# Reading a Binder Interface on an SGNH Hydrolase-Type Esterase Domain

The target is an SGNH hydrolase-type esterase domain-containing protein from bacteria, a member of an enzyme family named for four conserved residues: serine, glycine, asparagine and histidine. The binder is a small helical protein of 76 residues. Every structure and every outcome here is computed, not measured, so read each statement about binding as a model's forecast.

Target sequence: MRPSGNHITGRSWTIAHLLLLVGLAACSTSTPPLPQLAPDAVVLAYGDSLTYGTGAGGDQSYPAVLERLVRRRVINGGVPGELSGDGAKRLAALLDEHRPQLLILCHGGNDLLRKRDADNIETNLRTMIGLARERNIPVVLVGVPRPGLLLSVPDFYRKIAREFGLPLEAEVLPQIEGDRALKSDSIHPNADGYRLLAQRIYALMRSAGAV

Starting binder sequence: MEEREREEFYFEMLKQMYSVAEEYLEELSPEEREEFEREFAEAFLEAIRTNPDPREVYERLEEVFERYYPLEDYEF

Computed backbone of the complex, before any changes:
């Protein structure tokens, strides 16, 4: 049986045209846009042991994997054990030293482990984002799940991302923390976990137009 | 919340909790593990019998978990 052709004119053609337009609009990205990275751009990955790469080799951290994916320098600005308040104090110097074209912010995990007040964590994240915005540095935010059995990302990550128009990756760390095959100990990713984290951040950067 | 939607939520919640807990449970003695599993199951069964808010069910189960594994001892 031959495929039916589009020999019916008028309303049938018009309806197909409208469905195509609706389909294109439905497929348009909702990811906040990022400027395309220059070929020689520097990216700063900033946070704690999840950025540092605890639980894997240095070449297996998410910044190292991401560097190979984006083919730009990705600086590992991770400090194991760091609380977001100390991170907020440290960031300006690294932004001024490295002059990155993008900040990837993955912070607050130690505050959550210590059950620090959510308003304080949110304030420190806003401070760090403000430091980048003052320098015209776009930010990608990575949501860190509350440690425990539920592994939910606190709502303030999503609230901040909406307020500042930031691309947000809020699903991958819950996935990693809930999968024993992706961890080196109770809380740290292994090499496979860090690769998945880097791949998801890379996908978000592509969706946003940075690469 | 519809009864079917609630049952699916509890099932997914339990799957998530046990997936996270497995690594911690390996550090317990067999006696401690048996006690934890019994207390966890009892807390869950009591919570679903009273039909409380899902957040309260989670908090009740998290309290059982933290008695055996205080998360404050970990560091990112």
């Amino acid at each position: 049986m031959r495929p039916s052709g589009n020999h019916i004119t008028g309303r049938s053609w018009t309806i197909a045209h409208l469905l195509l337009l609706v389909g294109l609009a439905a497929c348009s990205t909702s990811t906040p846009p990022l400027p395309q990275l220059a070929p020689d751009a520097v990216v700063l990955a900033y946070g704690d042991s999840l950025t540092y790469g605890t639980g894997a080799g240095g070449d297996q951290s998410y910044p190292a994997v991401l560097e190979r994916l984006v083919r730009r320098r990705v600086i590992n600005g991770g400090v194991p054990g760091e609380l977001s308040g100390d991170g907020a104090k440290r960031l300006a110097a690294l932004l001024d030293e490295h002059r990155p074209q993008l900040l990837i912010l993955c912070h607050g995990g130690n505050d959550l482990l210590r059950k620090r007040d959510a308003d304080n964590i949110e304030t420190n994240l806003r401070t760090m984002i403000g430091l980048a915005r003052e320098r015209n540095i776009p930010v990608v935010l990575v949501g860190v799940p509350r440690p425990g059995l539920l592994l939910s990302v606190p709502d303030f990550y999503r609230k901040i991302a909406r307020e500042f128009g930031l691309p947000l990756e809020a699903e991958v760390l819950p996935q990693i923390e809930g999968d024993r095959a992706l961890k080196s100990d109770s809380i740290h990713p292994n090499a496979d976990g860090y690769r998945l984290l880097a791949q998801r951040i890379y996908a978000l950067m592509r969706s946003a137009g940075a690469v | 919340m519809e009864e079917r939607e609630r049952e699916e939520f509890y099932f997914e919640m339990l799957k998530q909790m046990y997936s996270v807990a497995e690594e911690y449970l390996e550090e317990l003695s067999p006696e401690e593990r048996e006690e934890f599993e019994r207390e966890f199951a009892e807390a869950f069964l009591e919570a679903i019998r009273t039909n409380p808010d899902p957040r309260e069910v989670y908090e009740r189960l998290e309290e059982v978990f933290e008695r055996y594994y205080p998360l404050e001892d970990y560091e990112f």

The site on the target mixes three kinds of surface. One is a loop rich in leucine, Leu149 to Leu151, next to Pro147 and Gly148. The second is a set of basic residues: Arg114, Lys115, Arg180 and Lys183. The third is a mostly nonpolar patch around Leu50, Leu113 and Ile187, with Gly81 and Asn110 at its edge. The binder meets them with helix 1, helix 3 and a C-terminal tail, while helix 2 adds Phe40 against Leu149. Each mutant below is compared with the template, meaning the best design so far. Try to guess each answer before reading the result.

## Helices 1 and 3 over the leucine loop

How does the M17A/E62D mutant compare with the template in its predicted affinity for the target? In the template, Met17 on helix 1 packs against the target's Leu149. Glu62 on helix 3 uses its side chain to hydrogen-bond to the backbone of the same leucine.

Result: it is predicted to outperform the template, and both edits are carried forward. Ala17 still packs on Leu149. Asp62 keeps the hydrogen bond and also packs on Gly148 and Leu149, while the binder's Tyr69 gains a hydrogen bond to Ser186. The shorter acid may simply fit closer to the loop, but the two edits came together and cannot be credited separately.

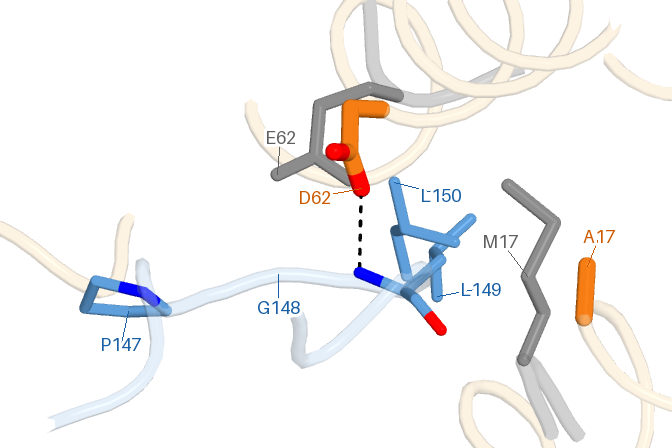
Close-up of M17A and E62D, with the old side chains in gray, the new ones in orange and the target's Pro147, Gly148, Leu149 and Leu150 in blue. Throughout, dashed lines are the polar contacts of just the one model drawn; a bond that most other predictions lack is treated as absent in the text.

## The C-terminal tail

Judge the E66P/L71F/E72K/E75K mutant: does predicted binding to the target drop? Glu66, on helix 3, forms a salt bridge with Lys115. In the tail, Leu71 packs on Pro147 and Glu72 packs on Lys115. Glu75 packs on Gly81, pairs with Arg114 through a salt bridge, and makes a backbone hydrogen bond to His188.

Result: yes, by a large margin in the model, and the template stays as it is. The prediction no longer places the binder reliably, so no new contacts can be read. A likely reason is charge: three acids are lost near basic target residues, and two of them become lysines. Which edit matters most is unknown.

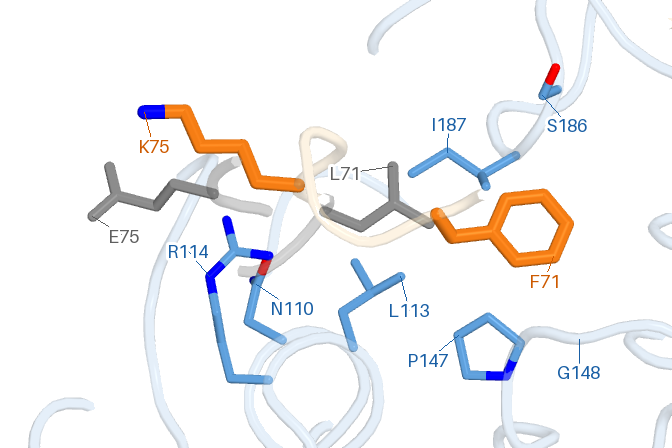
Close-up of L71F and E75K, with the target's Asn110, Leu113, Arg114, Pro147, Gly148, Ser186 and Ile187.

Would the F11A/E72R mutant be predicted to bind the target better or worse than the template? Phe11, on helix 1, has no steady contact with the target. Glu72 packs on the target's Lys115.

Result: neither; the two are predicted to be about the same, and the template is kept. Ala11 also touches nothing. Arg72 places a positive charge near the positive Lys115, which would normally be unfavorable, while Glu23 gains a backbone hydrogen bond to Arg180. The tail's end may be flexible enough to absorb the clash of charge, though the contacts do not settle it.

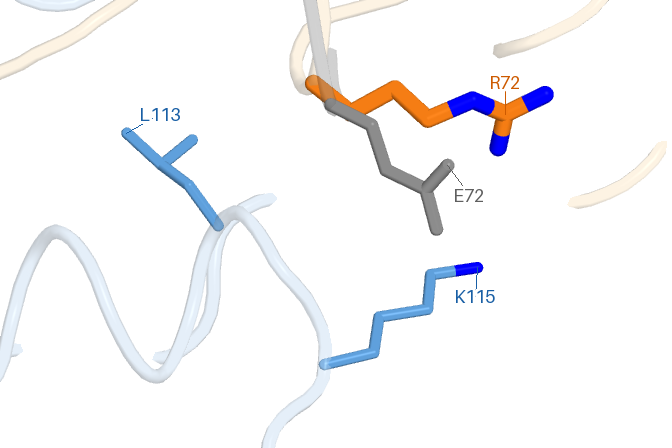
Close-up of E72R, with the target's Leu113 and Lys115.

## Helix 1 and the last residue

How does the F9L mutant compare with the template in predicted affinity? Phe9 sits near the start of helix 1 and has no steady contact with the target.

Result: it is predicted to match the template closely, and the edit is not carried forward. Leu9 makes no contact either, and the only listed change is that Asp62 stops packing on Gly148. An exchange of one nonpolar residue for another, away from the target, would be expected to matter little.

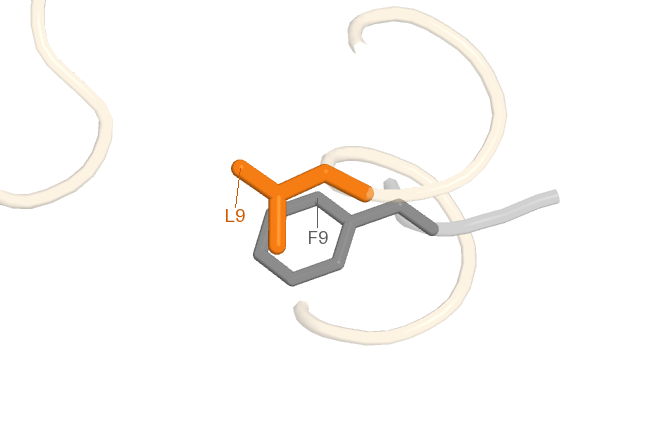
Close-up of F9L, where no target residue is close enough to be drawn.

Judge the M13I/Y24F/F76L mutant: does predicted binding drop? Met13, on helix 1, has no steady target contact. Tyr24, further along that helix, packs on Ser186 and hydrogen-bonds to its backbone through its side chain. Phe76, the last residue, packs on Asp48, Leu50, Gly109, Leu113 and Ile187, and its backbone bonds to Gly81 and Asn110.

Result: no, it is predicted to climb, and all three edits join the template. Ile13 still touches nothing. Phe24 keeps its packing on Ser186 but loses the hydrogen bond. Leu76 gives up Asp48, keeps its other packing partners, and adds backbone hydrogen bonding to Ser49. Leucine, smaller than phenylalanine but still nonpolar, plausibly suits this patch, although the edits are not separated.

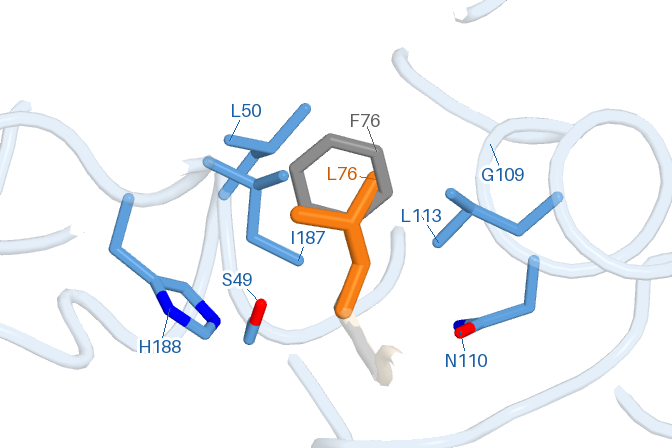
Close-up of F76L, with the target's Ser49, Leu50, Gly109, Asn110, Leu113, Ile187 and His188.

Would the E23L mutant be predicted to bind better or worse than the template? Glu23, on helix 1, packs on Arg180 and forms a salt bridge with Lys183.

Result: better, according to the model, and the edit is carried forward. Leu23 packs on both Arg180 and Lys183, and its neighbor Glu22 now packs on Arg180 too, while Tyr74 loses its contact with Ser186. As this is a single edit, the predicted gain belongs to it. Leucine can pack on the nonpolar stretches of arginine and lysine side chains, which may more than repay the lost salt bridge.

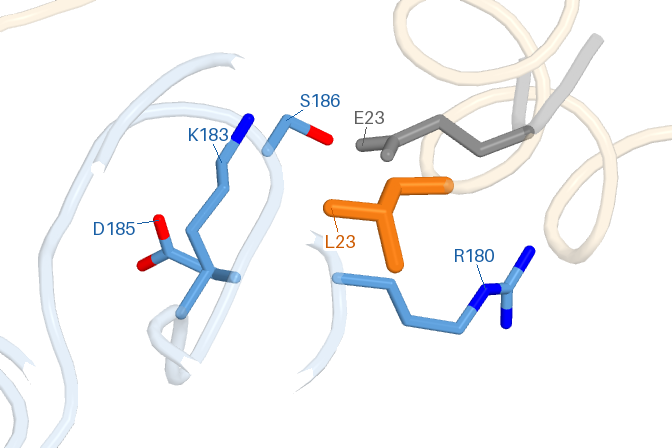
Close-up of E23L, with the target's Arg180, Lys183, Asp185 and Ser186.

## Around the leucine loop

How does the A17Q/V20L/Y58V mutant compare with the template in predicted affinity? All three positions face the leucine loop: Ala17 packs on Leu149, Val20 on Leu149 and Leu151, and Tyr58, on helix 3, on Leu149 and Leu150.

Result: it is predicted to fall far short, and the template is unchanged. The binder shifts on the target. Gln17 loses steady contact, and Val58 keeps only Leu150, though Leu20 adds Gly148. Polar glutamine and small, ring-free valine probably suit a greasy loop less well, but the edits came as a set.

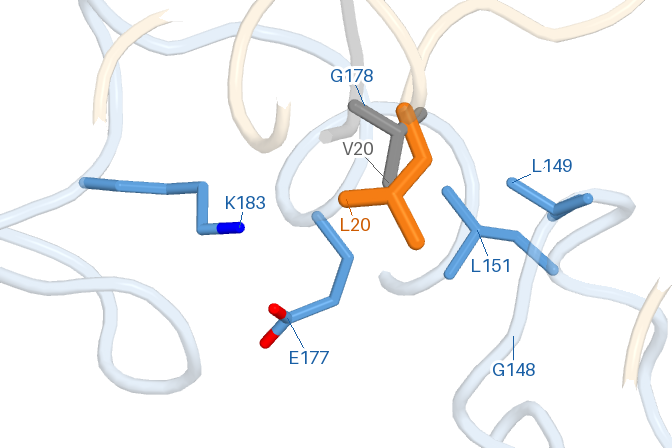
Close-up of V20L, with the target's Gly148, Leu149, Leu151, Glu177, Gly178 and Lys183.

Judge the Q16H/N51R mutant: does predicted binding drop? Neither Gln16, on helix 1, nor Asn51, in a loop, has a steady contact with the target.

Result: no, it is predicted to rise, and both edits are carried forward. His16 only grazes Leu149, and Arg51 touches nothing. Elsewhere, Tyr69 packs on and hydrogen-bonds to Ser186, and Leu23 gains Gly178 but leaves Lys183. Glu22 loses its packing on Arg180, and Glu72 its backbone hydrogen bond to Arg114. With gains and losses so mixed, the contacts do not explain the improvement.

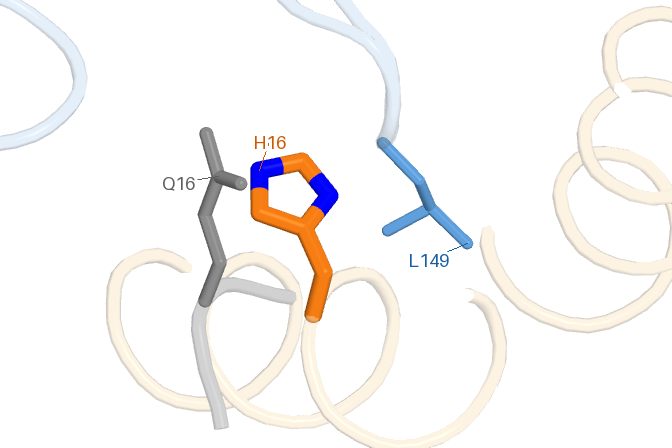
Close-up of Q16H, with the target's Leu149.

Would the F24A/Y58F/F65W/Y74I mutant be predicted to bind better or worse than the template? Phe24 packs on Leu151 and Ser186, Tyr58 on Leu149 and Leu150, and Phe65, on helix 3, on Leu149. Tyr74, in the tail, makes a backbone hydrogen bond to Arg114.

Result: better, the model suggests, and all four edits are carried forward. Ala24 only brushes Ser186, while Phe58 and Trp65 keep their predecessors' packing. Ile74 keeps the backbone bond and newly packs on Leu113 and Ile187, a natural match of nonpolar groups. The side chains of His16 and Ser19 now hydrogen-bond to the backbones of Leu149 and Gly178. The gain belongs to the set, not to any one edit.

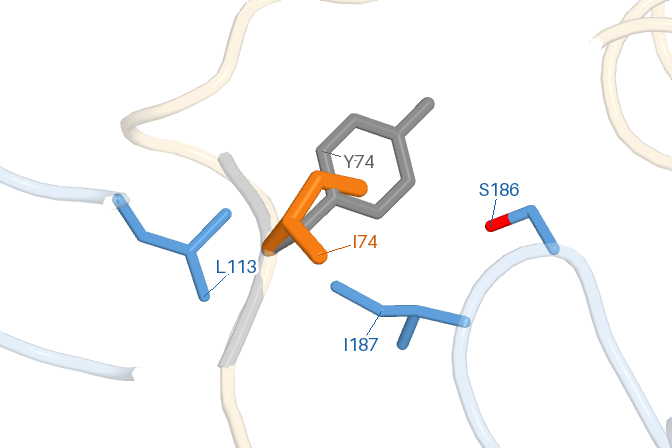
Close-up of Y74I, with the target's Leu113, Ser186 and Ile187.

## Helix 1 along the basic residues

How does the A17W/E26W mutant compare with the template in predicted affinity? Ala17 packs on Leu149. Glu26, further along helix 1, forms a salt bridge with Arg180.

Result: it is predicted to fall far short, and neither edit is kept. Trp17 has no steady target contact. Trp26 packs on Arg180, Lys183 and Asp185 but cannot replace the salt bridge, and His16 loses its hydrogen bond to Leu149. Tryptophan is probably too bulky for position 17, though the two edits are not separated.

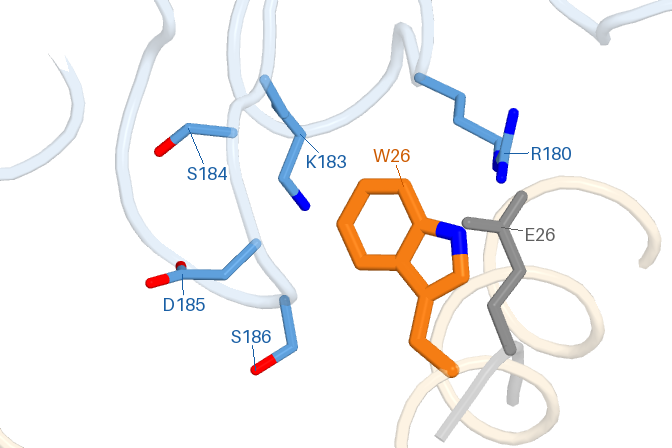
Close-up of E26W, with the old binder laid onto the new pose and the target's Arg180, Lys183, Ser184, Asp185 and Ser186.

Judge the A24K/L71H mutant: does predicted binding drop? Ala24 only brushes Ser186. Leu71 packs on Leu113 and Pro147 and makes a backbone hydrogen bond to Arg114.

Result: yes, it is predicted to drop, and the template stands. Lys24 gains a backbone hydrogen bond to Ser186, but His71 keeps only Pro147, and Tyr69 loses its hydrogen bond to Ser186. Histidine is more polar than leucine, so it may suit Leu113 less well; the share due to Lys24 is unknown.

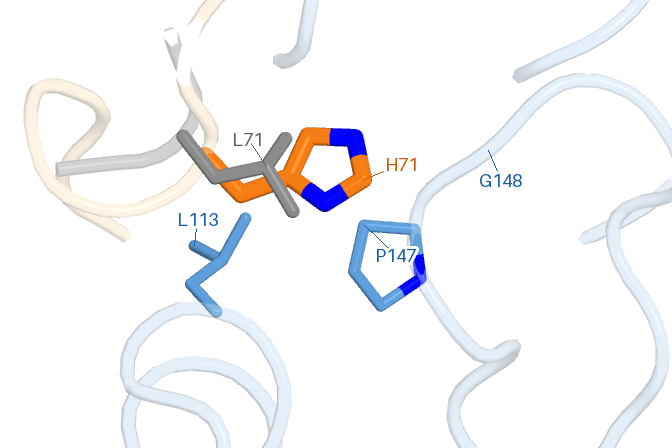
Close-up of L71H, with the old binder laid onto the new pose and the target's Leu113, Pro147 and Gly148.

Would the E22D/L61I mutant be predicted to bind better or worse than the template? Glu22, on helix 1, packs on Arg180 and forms a salt bridge with it. Leu61, on helix 3, lightly touches Leu149.

Result: much worse in the prediction, so neither edit is kept. Yet Asp22 retains both the packing and the salt bridge, and Ile61 packs more firmly on Leu149. The contacts do not explain so large a fall.

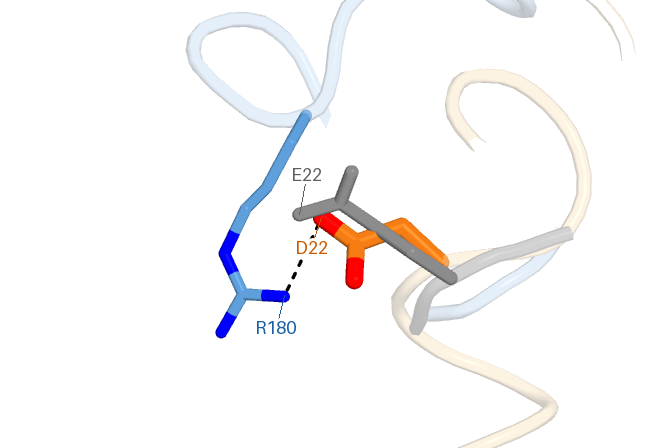
Close-up of E22D, with the old binder laid onto the new pose and the target's Arg180.

How does the A24F mutant compare with the template in predicted affinity? It restores the phenylalanine of an earlier template, at a position where alanine now just brushes Ser186.

Result: it is predicted to fall far short, and Ala24 stays. The binder shifts, Phe24 finds no steady contact, Ser19 loses its hydrogen bond to Gly178, and Glu22 loses both its packing on and salt bridge with Arg180. The single edit carries the blame here. The larger ring probably no longer fits, now that its surroundings have changed.

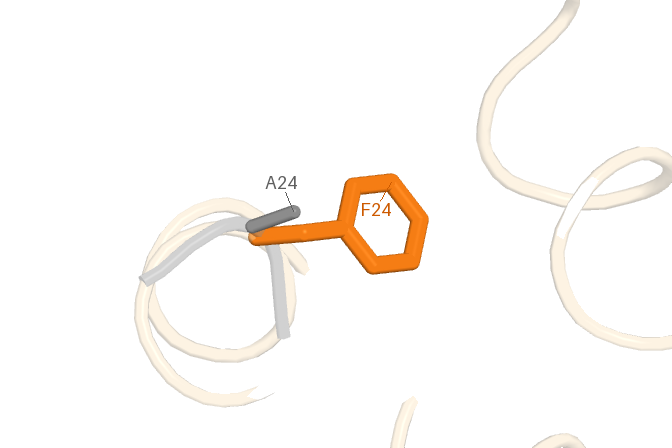
Close-up of A24F, with the old binder laid onto the new pose and no target residue close enough to be drawn.

Judge the L23Q/F58L mutant: does predicted binding drop? Leu23 packs on Arg180, Lys183 and Asp185, and Phe58 on Leu149 and Leu150.

Result: yes, steeply in the model, and the template is kept. Gln23 loses Lys183, Leu58 loses Leu149, and Leu71 lets go of Leu113 and Arg114. The likely cost is nonpolar packing, since glutamine is polar and leucine lacks the broad aromatic ring, but the edits share the blame.

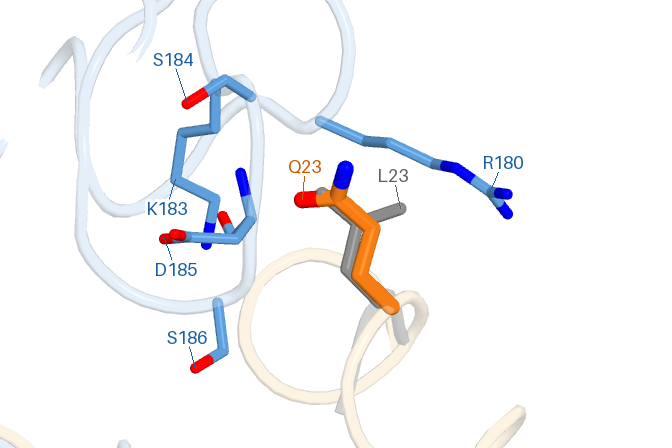
Close-up of L23Q, with the target's Arg180, Lys183, Ser184, Asp185 and Ser186.

## The tail and helix 1 again

Would the E72D/E75S mutant be predicted to bind better or worse than the template? Glu72 barely reaches Arg114. Glu75 packs on Gly81 and makes a backbone hydrogen bond to His188.

Result: worse, by the model's estimate, and the template is unchanged. Asp72 behaves much as Glu72 did. Ser75 keeps the backbone bond and gains a hydrogen bond to Asn110 but loses Gly81, and Leu71 stops packing on Leu113. Serine's smaller side chain offers less to pack with, which may explain part of the loss.

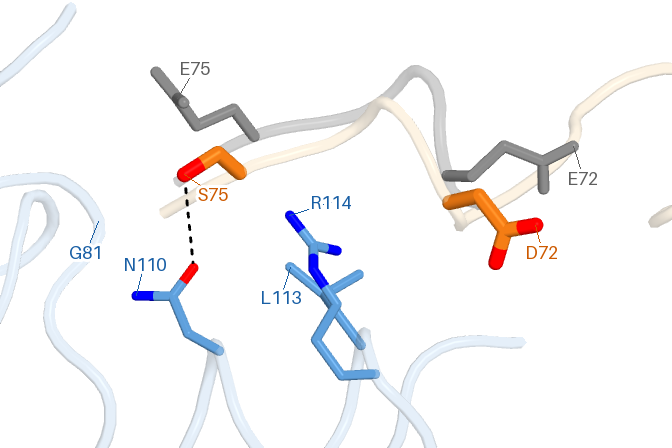
Close-up of E72D and E75S, with the old binder laid onto the new pose and the target's Gly81, Asn110, Leu113 and Arg114.

How does the A17G/E22Y mutant compare with the template in predicted affinity? Ala17 packs on Leu149, and Glu22 both packs on and forms a salt bridge with Arg180.

Result: it is predicted to fall far short, and neither edit is kept. Gly17 only skims Leu149. Tyr22 still packs on Arg180 but has no negative charge to pair with it. His16 and Ser19 lose their hydrogen bonds, and Val20 its packing on Leu149. The missing charge is a plausible cause, alongside the lost methyl group at position 17.

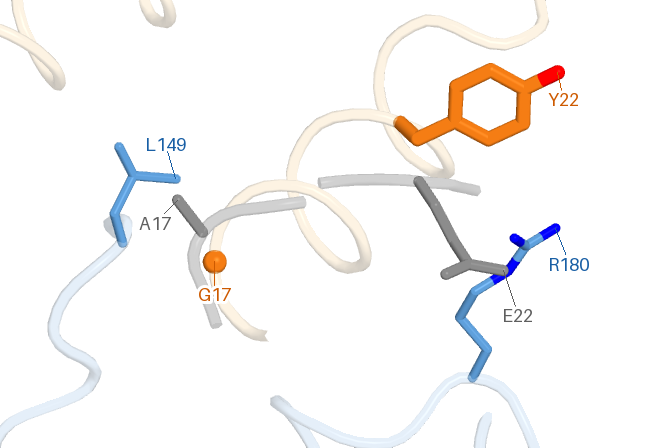
Close-up of A17G and E22Y, with the target's Leu149 and Arg180.

Judge the H16R/E22D/A24M/L76S mutant: does predicted binding drop? His16 hydrogen-bonds to the backbone of Leu149, Glu22 pairs with Arg180, and Ala24 brushes Ser186. Leu76 packs on Leu50, Gly109, Leu113 and Ile187, with backbone hydrogen bonds to Ser49, Gly81 and Asn110.

Result: yes, by a large margin in the prediction, and none of the edits is kept. The model gives no trustworthy placement, so the new contacts cannot be read. Small, polar serine is a poor match for the nonpolar patch, but four simultaneous edits leave the cause open.

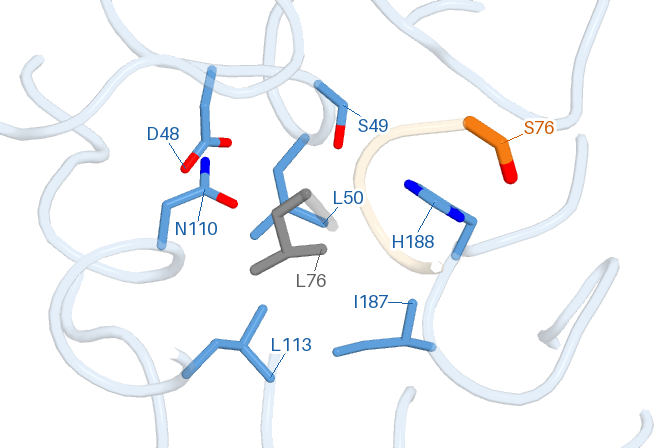
Close-up of L76S, with the variant laid onto the earlier design's pose and the target's Asp48, Ser49, Leu50, Asn110, Leu113, Ile187 and His188.

The overall best is therefore the template that took in F24A/Y58F/F65W/Y74I, on top of the edits carried forward before it. It is predicted to bind far better than the starting design.

Final binder sequence: MEEREREEFYFEILKHAYSVAELALEELSPEEREEFEREFAEAFLEAIRTRPDPREVFERLDEVWERYYPLEDIEL

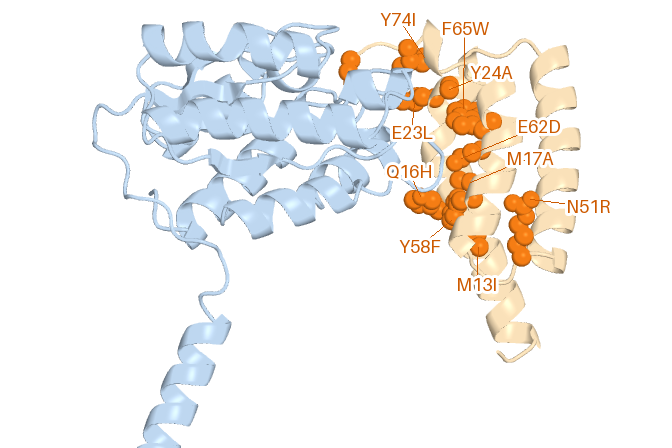
The whole final complex, with the target in pale blue, the binder in pale orange and the side chains that differ from the start as orange spheres.

## What this target wants from a binder

Against the leucine loop, the predictions favor a small alanine at position 17 and an aromatic ring at position 58. Glycine, glutamine and tryptophan at 17, and valine and leucine at 58, all appear in mutants that fall far, though never alone. Asp62 and Trp65 complete this face in the best design, without separate proof of their worth.

Along the basic residues, the predictions favor glutamate at 22 and 26, where it can pair with Arg180. Replacements there always came with other edits, so this advice is tentative; even aspartate at 22 appears only in mutants that do badly. Position 23 is different: leucine beats glutamate there in a clean comparison, so not every spot near a positive charge needs an acid. At 24, alanine is clearly favored over phenylalanine in the final setting, though phenylalanine served an earlier template.

In the tail, the best design places nonpolar side chains at 71, 74 and 76, facing Leu113 and, for the last two, Ile187. Glu75 also seems worth keeping. Position 72 looks more forgiving, since arginine there, alongside F11A, changes little. What the predictions advise against is polar residues in the nonpolar contacts, bulk where the fit is close, and several changes at once across the acids that face the basic residues.